# Side-chain variants of an antibody Fv modelled against FliS

The surface covered by the binder was a helical face of FliS, a flagellar secretion chaperone from Erwiniaceae. On this face, leucines, an isoleucine and a tyrosine lay among serines and glutamates, forming a partly hydrophobic, partly acidic patch.

Target sequence: MYSNDHLDGYDYLSADLERQVATATPHQLVLIMFSGLMDELVRAKSHIHAKRYEQKAHSINRCIDLLNALSSALNVEQGGELARSLASLYDYAVRCLYEASHQLSVDKITEVESLLTEIEAGWREMAV

Starting antibody Fv: VH: QVQLVQSGAEVKKPGASVKVSCKAFGYTFGSQLTHWVRQAPGQGLEWVGWILAEFGLTNYAQKFQGRVTMTRDTSISTAYMELSRLRSDDTAVYYCARKNSETMALDIWGQGTMVTVSS VL: DIQMTQSPSSVSASVGDRVTIACRASESISNKLNWYQQRPGKAPQLLIYAASNLESGVPSRFSGSGSGTDFTLTINSLQPEDFATYYCQQSRSLPRTFGGGTKLEIK

Computed backbone of the complex, before any changes:
């Protein structure tokens, strides 16, 4: 479903995490991207609560970059209906995050977080 | 006001299929996960899977892979669970439930649909 | 799969008693633990989410605690309407898994 040459979203990760990425399988790379995504969603909510709007914009943009990386890594031709459905969900999540940033809506970020948690849980359970 | 209403009880023979419906009222159906959970008579709760209606995304417990299909009709806010090649140990009450985005828990449950599989 | 072990499987108690139900996960689930009440012939109802948060409308005599692998549900000053079966459920991983249930019966 995801190809190795499309998992460039890890470029947004810390130096310590860069070593983990260098030894990670494709399955592990996707989990690392979801972990980073979840962390940035939490940060974005914290920044909204604290009225740190420049940092909120940064965190939302990192979330969007990770979602676009996940979407670009999808092999729609070989992944079939699942890959198309995931691409559609990632596009929806990006739109929700743009709306959340504009409206300063913690609720919309929580909606995105809830959906992505389910997708991450499914990926974690896949045999490798 | 917010509720899930399921289709009525079914009696089936082994080898048949059953399709249970779950209609949502009072909330935005397509953007929230609908879970399916079953309970055999006198037994505990067993997770079957979930559907995210707007995108047609599903996840099934491994036990049901290949036998369960979850579908939806968003125009009538209805989710469906179809279980094929029924066995007597599929006799259970089948519940649908909404996952709440804030609590991450199943906060609204349907009334349940009894499916009896007997020869 | 994360196995959820509930104990006891049943308990007899009187109105006014304090009851504690345990739930153990086979691996850490952080605070991703929900509690449900099921009265006879009815669908389950959410009581507690994220280990310790009461769902809206749930009486304060219910409380939840724990994180990681060990969780408890406590009912203080048991009322007649509390005689039911209680299930824990982990929401950390798929498949979602439930404890075997604890049936609370009137003594």
């Amino acid at each position: 479903m995801y190809s190795n040459d499309h998992l460039d979203g890890y470029d947004y990760l810390s130096a310590d995490l860069e070593r983990q990425v260098a030894t990670a399988t494709p399955h592990q790379l996707v989990l690392i991207m979801f972990s980073g995504l979840m962390d940035e969603l939490v940060r974005a909510k914290s920044h909204i609560h604290a009225k740190r709007y420049e940092q909120k914009a940064h965190s939302i943009n990192r979330c969007i970059d990770l979602l676009n990386a996940l979407s670009s890594a999808l092999n729609v031709e070989q992944g079939g209906e699942l890959a198309r459905s995931l691409a559609s969900l990632y596009d929806y999540a990006v739109r929700c995050l743009y709306e959340a940033s504009h409206q300063l809506s913690v609720d919309k970020i929580t909606e995105v977080e809830s959906l992505l948690t389910e997708i991450e849980a499914g990926w974690r359970e896949m045999a490798v | 006001q917010v509720q899930l209403v399921q289709s009525g009880a079914e009696v089936k023979k082994p080898g048949a299929s059953v399709k249970v419906s779950c209609k949502a009222f009072g909330y935005t159906f397509g953007s929230q996960l609908t879970h399916w959970v079953r309970q055999a008579p006198g037994q505990g709760l067993e997770w079957v899977g979930w559907i995210l209606a707007e995108f047609g995304l599903t996840n099934y417990a491994q036990k049901f892979q290949g036998r369960v299909t979850m579908t939806r009709d968003t125009s009538i806010s209805t989710a469906y669970m179809e279980l094929s090649r029924l066995r007597s140990d599929d006799t259970a009450v089948y519940y649908c439930a909404r996952k709440n985005s804030e609590t991450m828990a199943l906060d609204i449950w349907g009334q349940g649909t009894m499916v009896t599989v007997s020869s | 799969d994360i196995q959820m072990t509930q104990s006891p499987s049943s308990v007899s108690a009187s109105v006014g008693d304090r009851v504690t139900i345990a739930c153990r996960a086979s691996e850490s689930i952080s605070n991703k633990l929900n509690w449900y009440q099921q009265r006879p012939g009815k669908a389950p109802q959410l009581l507690i989410y994220a280990a310790s948060n009461l769902e809206s409308g749930v009486p304060s005599r219910f409380s939840g605690s724990g994180s990681g692998t060990d969780f408890t549900l406590t009912i203080n000053s048991l009322q007649p309407e509390d005689f039911a079966t209680y299930y824990c459920q982990q929401s950390r991983s798929l498949p979602r898994t439930f404890g075997g249930g604890t049936k609370l019966e009137i003594k």

All structures and effects described here were predicted by a model, and none was tested experimentally. Binder residues are labelled HC (heavy chain) or LC (light chain), and residues with neither label belong to the target. Numbering runs sequentially along each chain and follows no antibody scheme.

In the starting complex, HC Leu52, HC Phe55 and HC Leu57 of CDR-H2 covered target Ser85, Leu86, Ser88, Leu89, Tyr92 and Leu115. HC Leu33, HC Trp50, HC Lys99 and LC Arg96 met target Glu118, while HC Met104 lay against Ser114 and Thr117, and LC Leu94 against Ala121. Each mutant was made from, and compared with, the working design, meaning the best-ranked sequence up to that point.

## 1. HC Lys99Met and LC Arg96Pro

There was reason to expect that HC Lys99Met with LC Arg96Pro made binding to the target weaker. HC Lys99 in CDR-H3 had hydrogen-bonded to the side chain and backbone of target Ser114, and both it and LC Arg96 in CDR-L3 had formed salt bridges with Glu118. The mutant could not be placed reliably on the target. Loss of positive charge beside the glutamate was a plausible cause, although the two mutations were not separated. The starting sequence remained the working design.

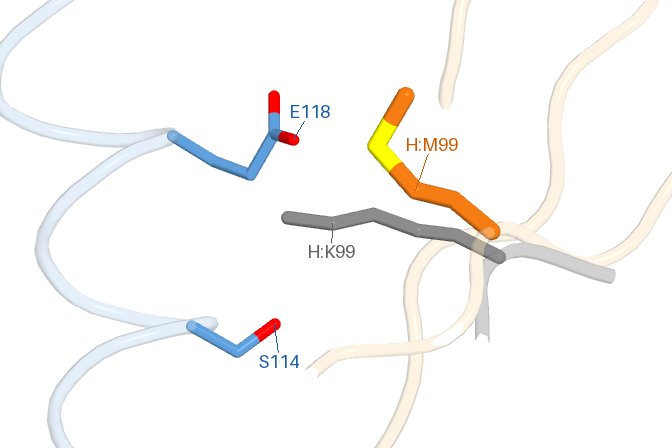
HC Lys99Met is overlaid on the working design's pose, with the old side chain in gray, the new one in orange, and target Ser114 and Glu118 in blue. Only one of the repeated predictions is pictured each time, with dashes for its possible hydrogen bonds; a bond that most other predictions lack is treated as absent in the text.

## 2. HC Leu57Trp and LC Arg96His

The complex formed by the target and the binder bearing HC Leu57Trp and LC Arg96His was predicted to be looser than with the working design. HC Leu57 had rested against target Ser85, Leu86 and Leu89, and LC Arg96 had paired with Glu118. No dependable arrangement emerged for the mutant. Tryptophan may have been too large for the leucine's place, and a mostly neutral histidine would be a poor substitute in a salt bridge, but either mutation could have been responsible. Neither was kept.

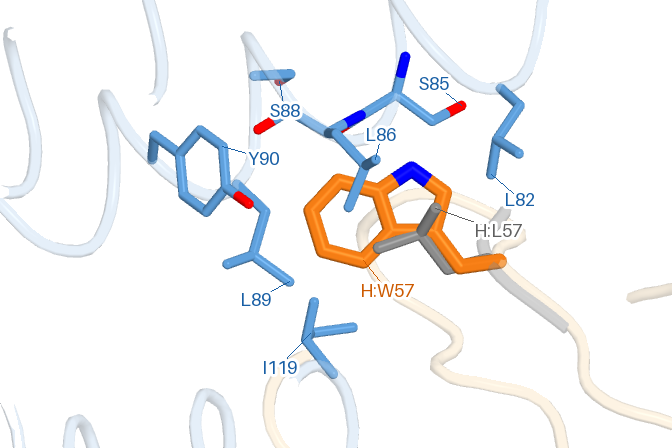
HC Leu57Trp is superimposed on the working design's pose near target Ser85, Leu86, Leu89 and Ile119.

## 3. LC Leu94Trp

The LC Leu94Trp mutant was modelled as a weaker binder than the working design. The CDR-L3 leucine had lain against target Ala121, whereas the mutant's position on the target was uncertain. An alanine lets a partner approach its helix closely, so there may have been too little room for an indole ring. The leucine was retained.

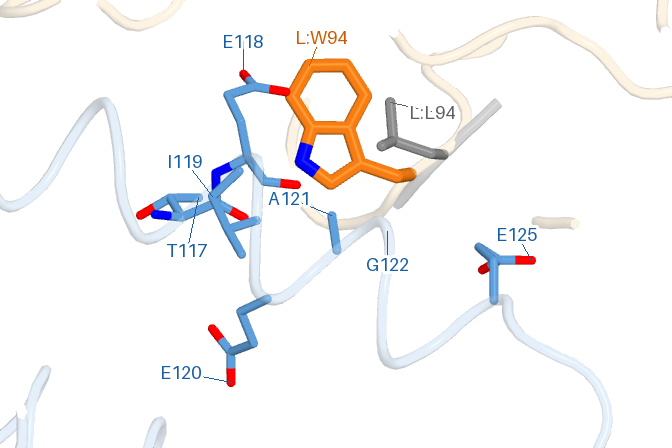
LC Leu94Trp is laid onto the working design's pose beside target Glu118, Ala121, Gly122 and Glu125.

## 4. HC Gly56Asn

Given HC Gly56Asn, the model expected improved binding. The CDR-H2 glycine had made no steady contact with the target, and the asparagine only grazed Glu81 and Ser85. Elsewhere, HC Trp50 lost its packing against Glu118 but kept its hydrogen bond. An amide is chemically suited to such polar neighbours, yet these faint contacts did not clearly explain the gain. This mutant became the working design.

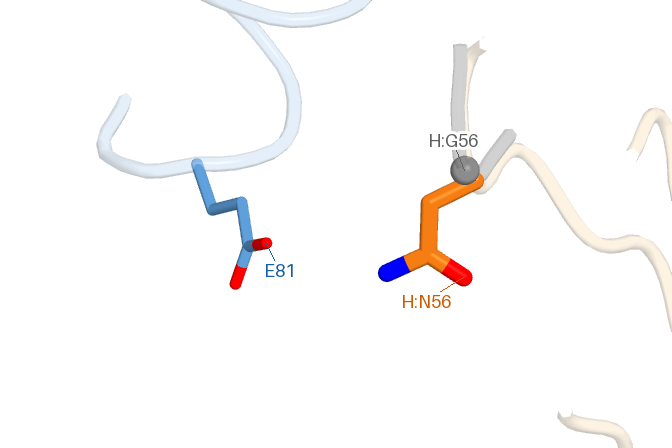
HC Gly56Asn is shown with target Glu81.

## 5. HC Ser101Asn and HC Met104Ile

In predicted binding, the mutant carrying HC Ser101Asn and HC Met104Ile underperformed the working design. In CDR-H3, HC Ser101 had only brushed target Thr110 and Ser114, whereas the asparagine lay against Glu111 and Ser114 and hydrogen-bonded to the latter. HC Trp50 also regained its packing against Glu118. However, the close contact of HC Met104 with Ser114 became marginal with isoleucine. The shorter reach of this branched side chain may have outweighed the gains, although it was not examined alone. The pair was set aside.

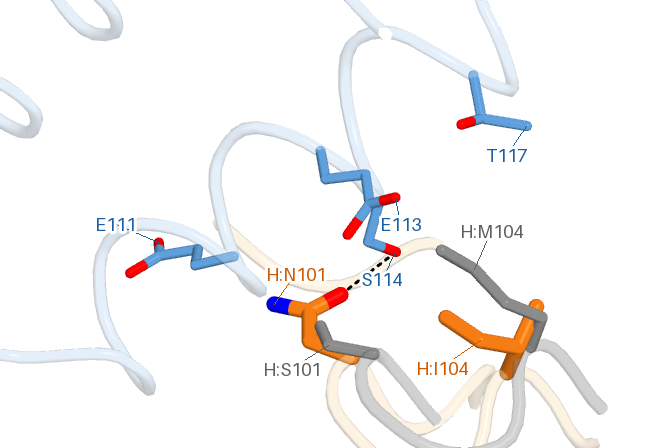
HC Ser101Asn and HC Met104Ile are shown with target Glu111, Glu113, Ser114 and Thr117.

## 6. LC Arg96Phe

There was reason to expect that LC Arg96Phe made binding much weaker. The mutation removed the arginine's salt bridge to target Glu118, and the model no longer settled on a bound orientation. Unlike mutants 1 and 2, this one isolated the position. Proline, histidine and phenylalanine all lack arginine's long, positively charged side chain, so all three results were consistent with a need for that charge pair. The arginine stayed.

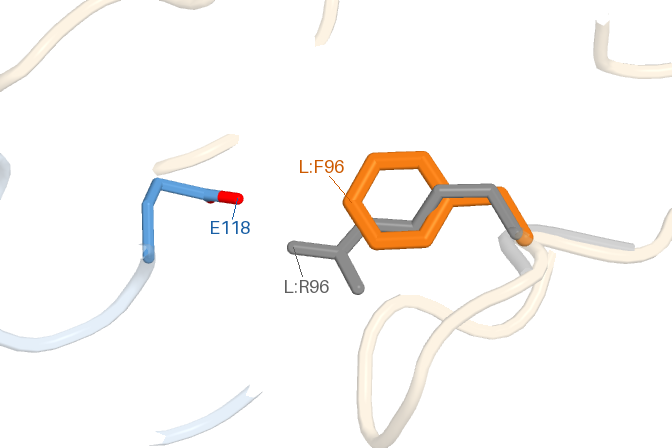
LC Arg96Phe is overlaid on the working design's pose next to target Glu118.

## 7. HC Ser31Phe and HC Trp50Met

With HC Ser31Phe and HC Trp50Met, the complex was predicted to be far looser than with the working design. HC Ser31 in CDR-H1 had made glancing contact with target Tyr92, Glu111 and Leu115, and HC Trp50 in CDR-H2 had hydrogen-bonded to Glu118. The mutant's contacts could not be assigned with confidence. Methionine cannot replace the indole as a hydrogen-bond donor, and phenylalanine may have crowded its neighbours, but their separate shares in the loss were unknown. Both were discarded.

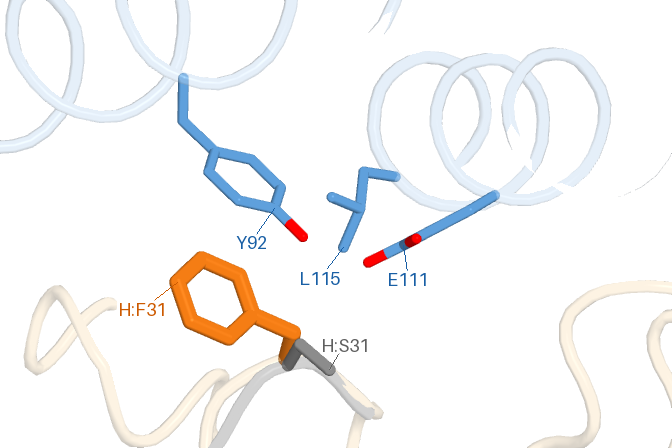
HC Ser31Phe is superimposed on the working design's pose with target Tyr92, Glu111 and Leu115.

## 8. HC Leu33Arg

The HC Leu33Arg mutant was computed to be a much weaker binder than the working design. The CDR-H1 leucine had packed against target Glu118, and no reliable complex was obtained with arginine. A positive charge might seem suited to a glutamate, but HC Lys99 and LC Arg96 already engaged this one. Another long cation may have brought crowding and repulsion while removing a compact nonpolar contact. The working design was unchanged.

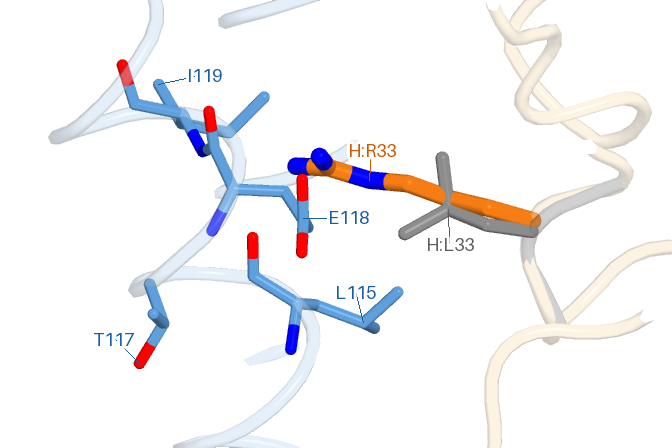
HC Leu33Arg is laid onto the working design's pose near target Leu115, Thr117, Glu118 and Ile119.

## 9. HC Ser101Asn and HC Glu102Gly

Given HC Ser101Asn and HC Glu102Gly, the model expected binding to improve. As in mutant 5, the asparagine replaced the serine's slight contacts with packing against target Glu111 and Ser114 and a hydrogen bond to Ser114. HC Glu102 had held a negative charge close to Asp107, whereas the glycine merely skimmed Thr110. Relief of that repulsion and a closer fit of CDR-H3 could both have helped, and neither mutation was tested alone. Both were carried forward, joining HC Gly56Asn.

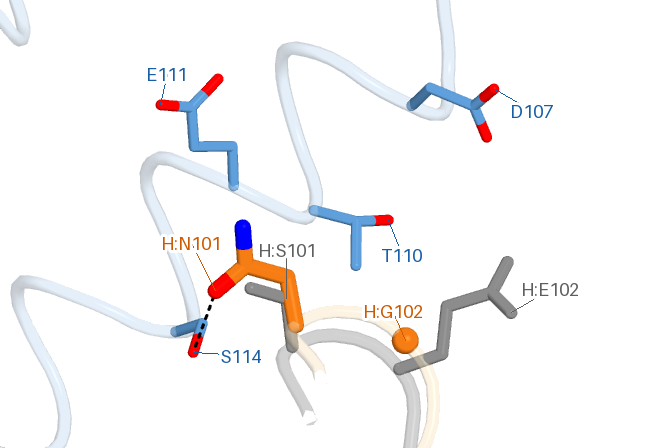
HC Ser101Asn and HC Glu102Gly are shown with target Asp107, Thr110, Glu111 and Ser114.

## 10. HC Ser31Thr

The HC Ser31Thr mutant outperformed the working design in predicted binding. In that design, HC Ser31 had hydrogen-bonded to target Glu111, and the threonine instead rested against Tyr92. Threonine adds a methyl group to serine, and a small nonpolar contact with the aromatic ring may have been worth more than a hydrogen bond for which water could compete. The mutation entered the working design.

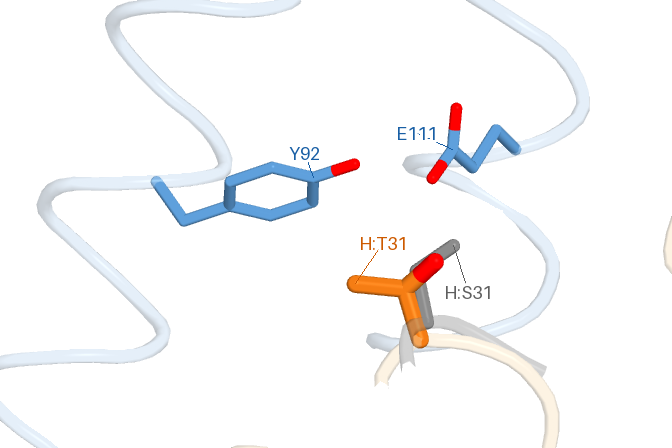
HC Ser31Thr is shown with target Tyr92 and Glu111.

## 11. HC Leu33His

There was reason to expect that HC Leu33His greatly weakened binding. The leucine had again lain against target Glu118, but the histidine mutant had no well-defined placement. Together with the arginine result, this suggested that the position needed aliphatic packing, even though its partner on the target was charged. The mutation was not adopted.

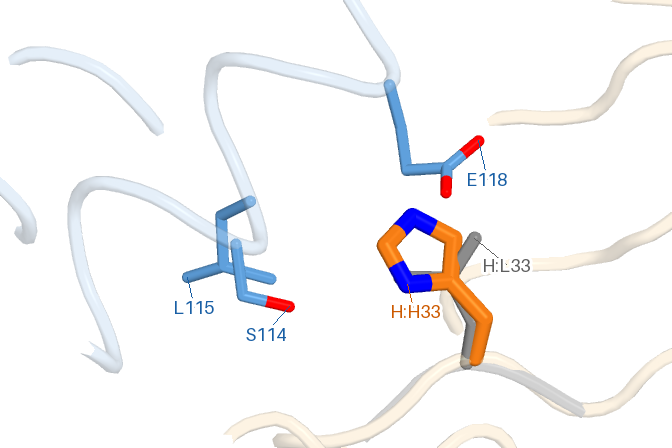
HC Leu33His is overlaid on the working design's pose with target Ser114, Leu115 and Glu118.

## 12. LC Leu94Ile

The complex bearing LC Leu94Ile was predicted to be about as tight as that of the working design. Isoleucine preserved the leucine's contact with target Ala121 and also reached Glu125, with no evident benefit. The position thus appeared to accept another aliphatic side chain of the same size, in contrast to the larger tryptophan. The leucine was left in place.

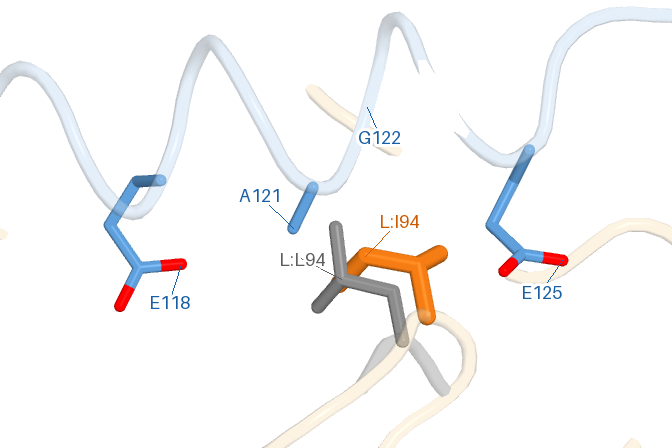
LC Leu94Ile is shown with target Glu118, Ala121, Gly122 and Glu125.

## 13. HC Leu33Asn and HC Met104Tyr

The mutant combining HC Leu33Asn and HC Met104Tyr was modelled as a far weaker binder than the working design. HC Leu33 had contacted target Glu118, and HC Met104 had lain along Glu113 and Ser114. The mutant's geometry was too uncertain to interpret. The loss resembled those seen with other polar replacements of HC Leu33, so the asparagine might have sufficed to cause it, while the effect of the tyrosine remained unresolved. Neither mutation was retained.

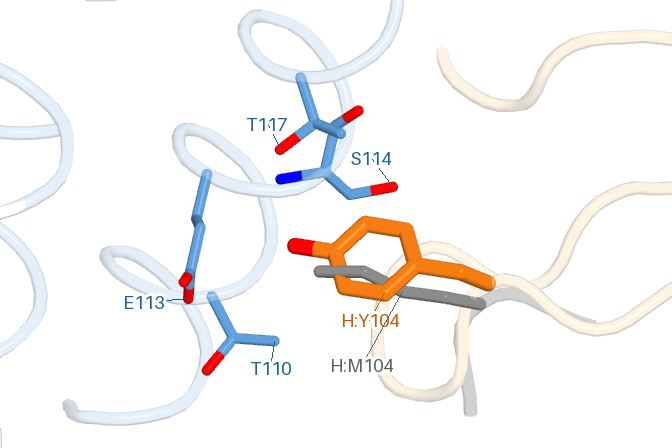
HC Met104Tyr is superimposed on the working design's pose near target Thr110, Glu113, Ser114 and Thr117.

## 14. HC Leu57Ile

Given HC Leu57Ile, the model expected essentially unaltered binding. The isoleucine kept the contacts with target Ser85 and Leu89 and exchanged Leu86 for Ile119. Trading one hydrophobic neighbour for another probably left a similar amount of nonpolar surface buried. The working design kept its leucine.

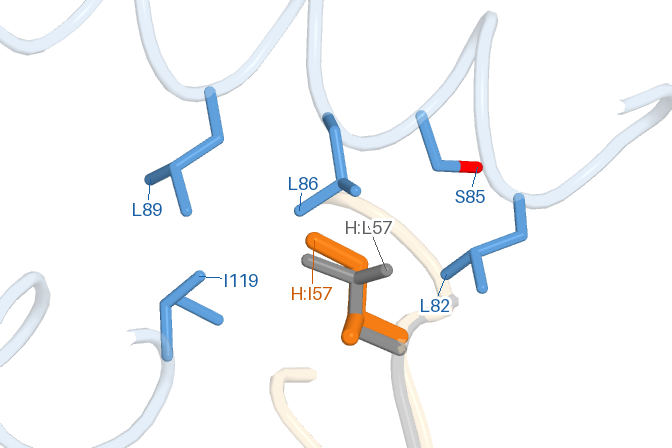
HC Leu57Ile is shown with target Leu82, Ser85, Leu86, Leu89 and Ile119.

## 15. HC Thr31Phe

In computed binding, the HC Thr31Phe mutant underperformed the working design. Both side chains packed against target Tyr92, so the contacts did not account for the difference. One reading, consistent with serine, threonine and phenylalanine alike, was that the site rewarded a small nonpolar addition but accommodated a whole ring poorly. The threonine was kept.

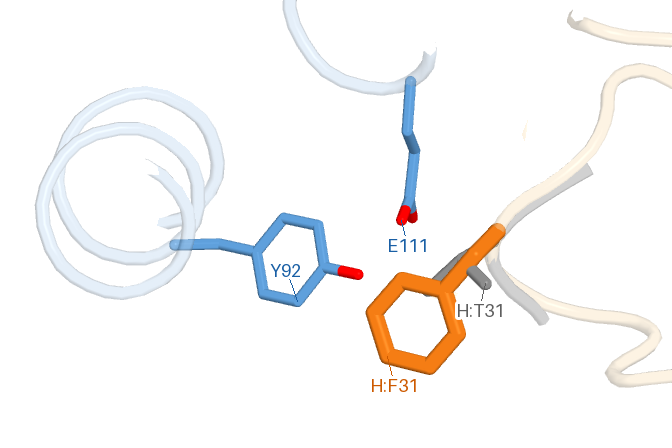
HC Thr31Phe is shown with target Tyr92 and Glu111.

## The best-ranked design

Mutant 10 ranked highest in the series. It carried HC Ser31Thr, HC Gly56Asn, HC Ser101Asn and HC Glu102Gly, with the light chain unchanged.

Final sequence: VH: QVQLVQSGAEVKKPGASVKVSCKAFGYTFGTQLTHWVRQAPGQGLEWVGWILAEFNLTNYAQKFQGRVTMTRDTSISTAYMELSRLRSDDTAVYYCARKNNGTMALDIWGQGTMVTVSS VL: DIQMTQSPSSVSASVGDRVTIACRASESISNKLNWYQQRPGKAPQLLIYAASNLESGVPSRFSGSGSGTDFTLTINSLQPEDFATYYCQQSRSLPRTFGGGTKLEIK

Its predicted binding was far better than that of the starting design, and its interface was modelled with confidence. In this complex, HC Asn56 hydrogen-bonded to target Glu81, offering a possible explanation for the gain in mutant 4, and HC Trp50 both packed against and hydrogen-bonded to Glu118.

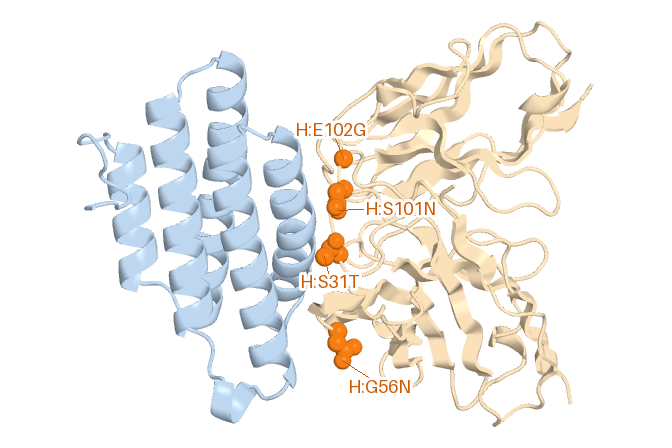
The whole final complex is shown with the target in pale blue, the binder in pale orange, and the side chains that differ from the start as orange spheres.

## What the predictions favored on this target

The predictions favored a binder organized around target Glu118, with positive charges at HC Lys99 and LC Arg96, a hydrogen-bond donor at HC Trp50 and aliphatic packing at HC Leu33. Single mutations supported the roles of HC Leu33 and LC Arg96, whereas the evidence for HC Lys99 and HC Trp50 came from contacts and paired mutations. Alongside this group, hydrophobic side chains at HC Leu52, HC Phe55 and HC Leu57 covered the patch around target Leu86, Leu89, Tyr92 and Leu115. Isoleucine served about as well as leucine at HC 57 and at LC 94, opposite Ala121.

Around these contacts, the model preferred side chains of modest size: threonine at HC 31 against Tyr92, asparagine at HC 56 near Glu81, and asparagine at HC 101 combined with glycine at HC 102, with methionine retained at HC 104 beside Ser114. The predictions argued against removing the cations paired with Glu118, placing polar or charged residues at HC 33, and introducing large aromatic rings at HC 31 or LC 94. Less directly, they also disfavored an acidic side chain close to target Asp107.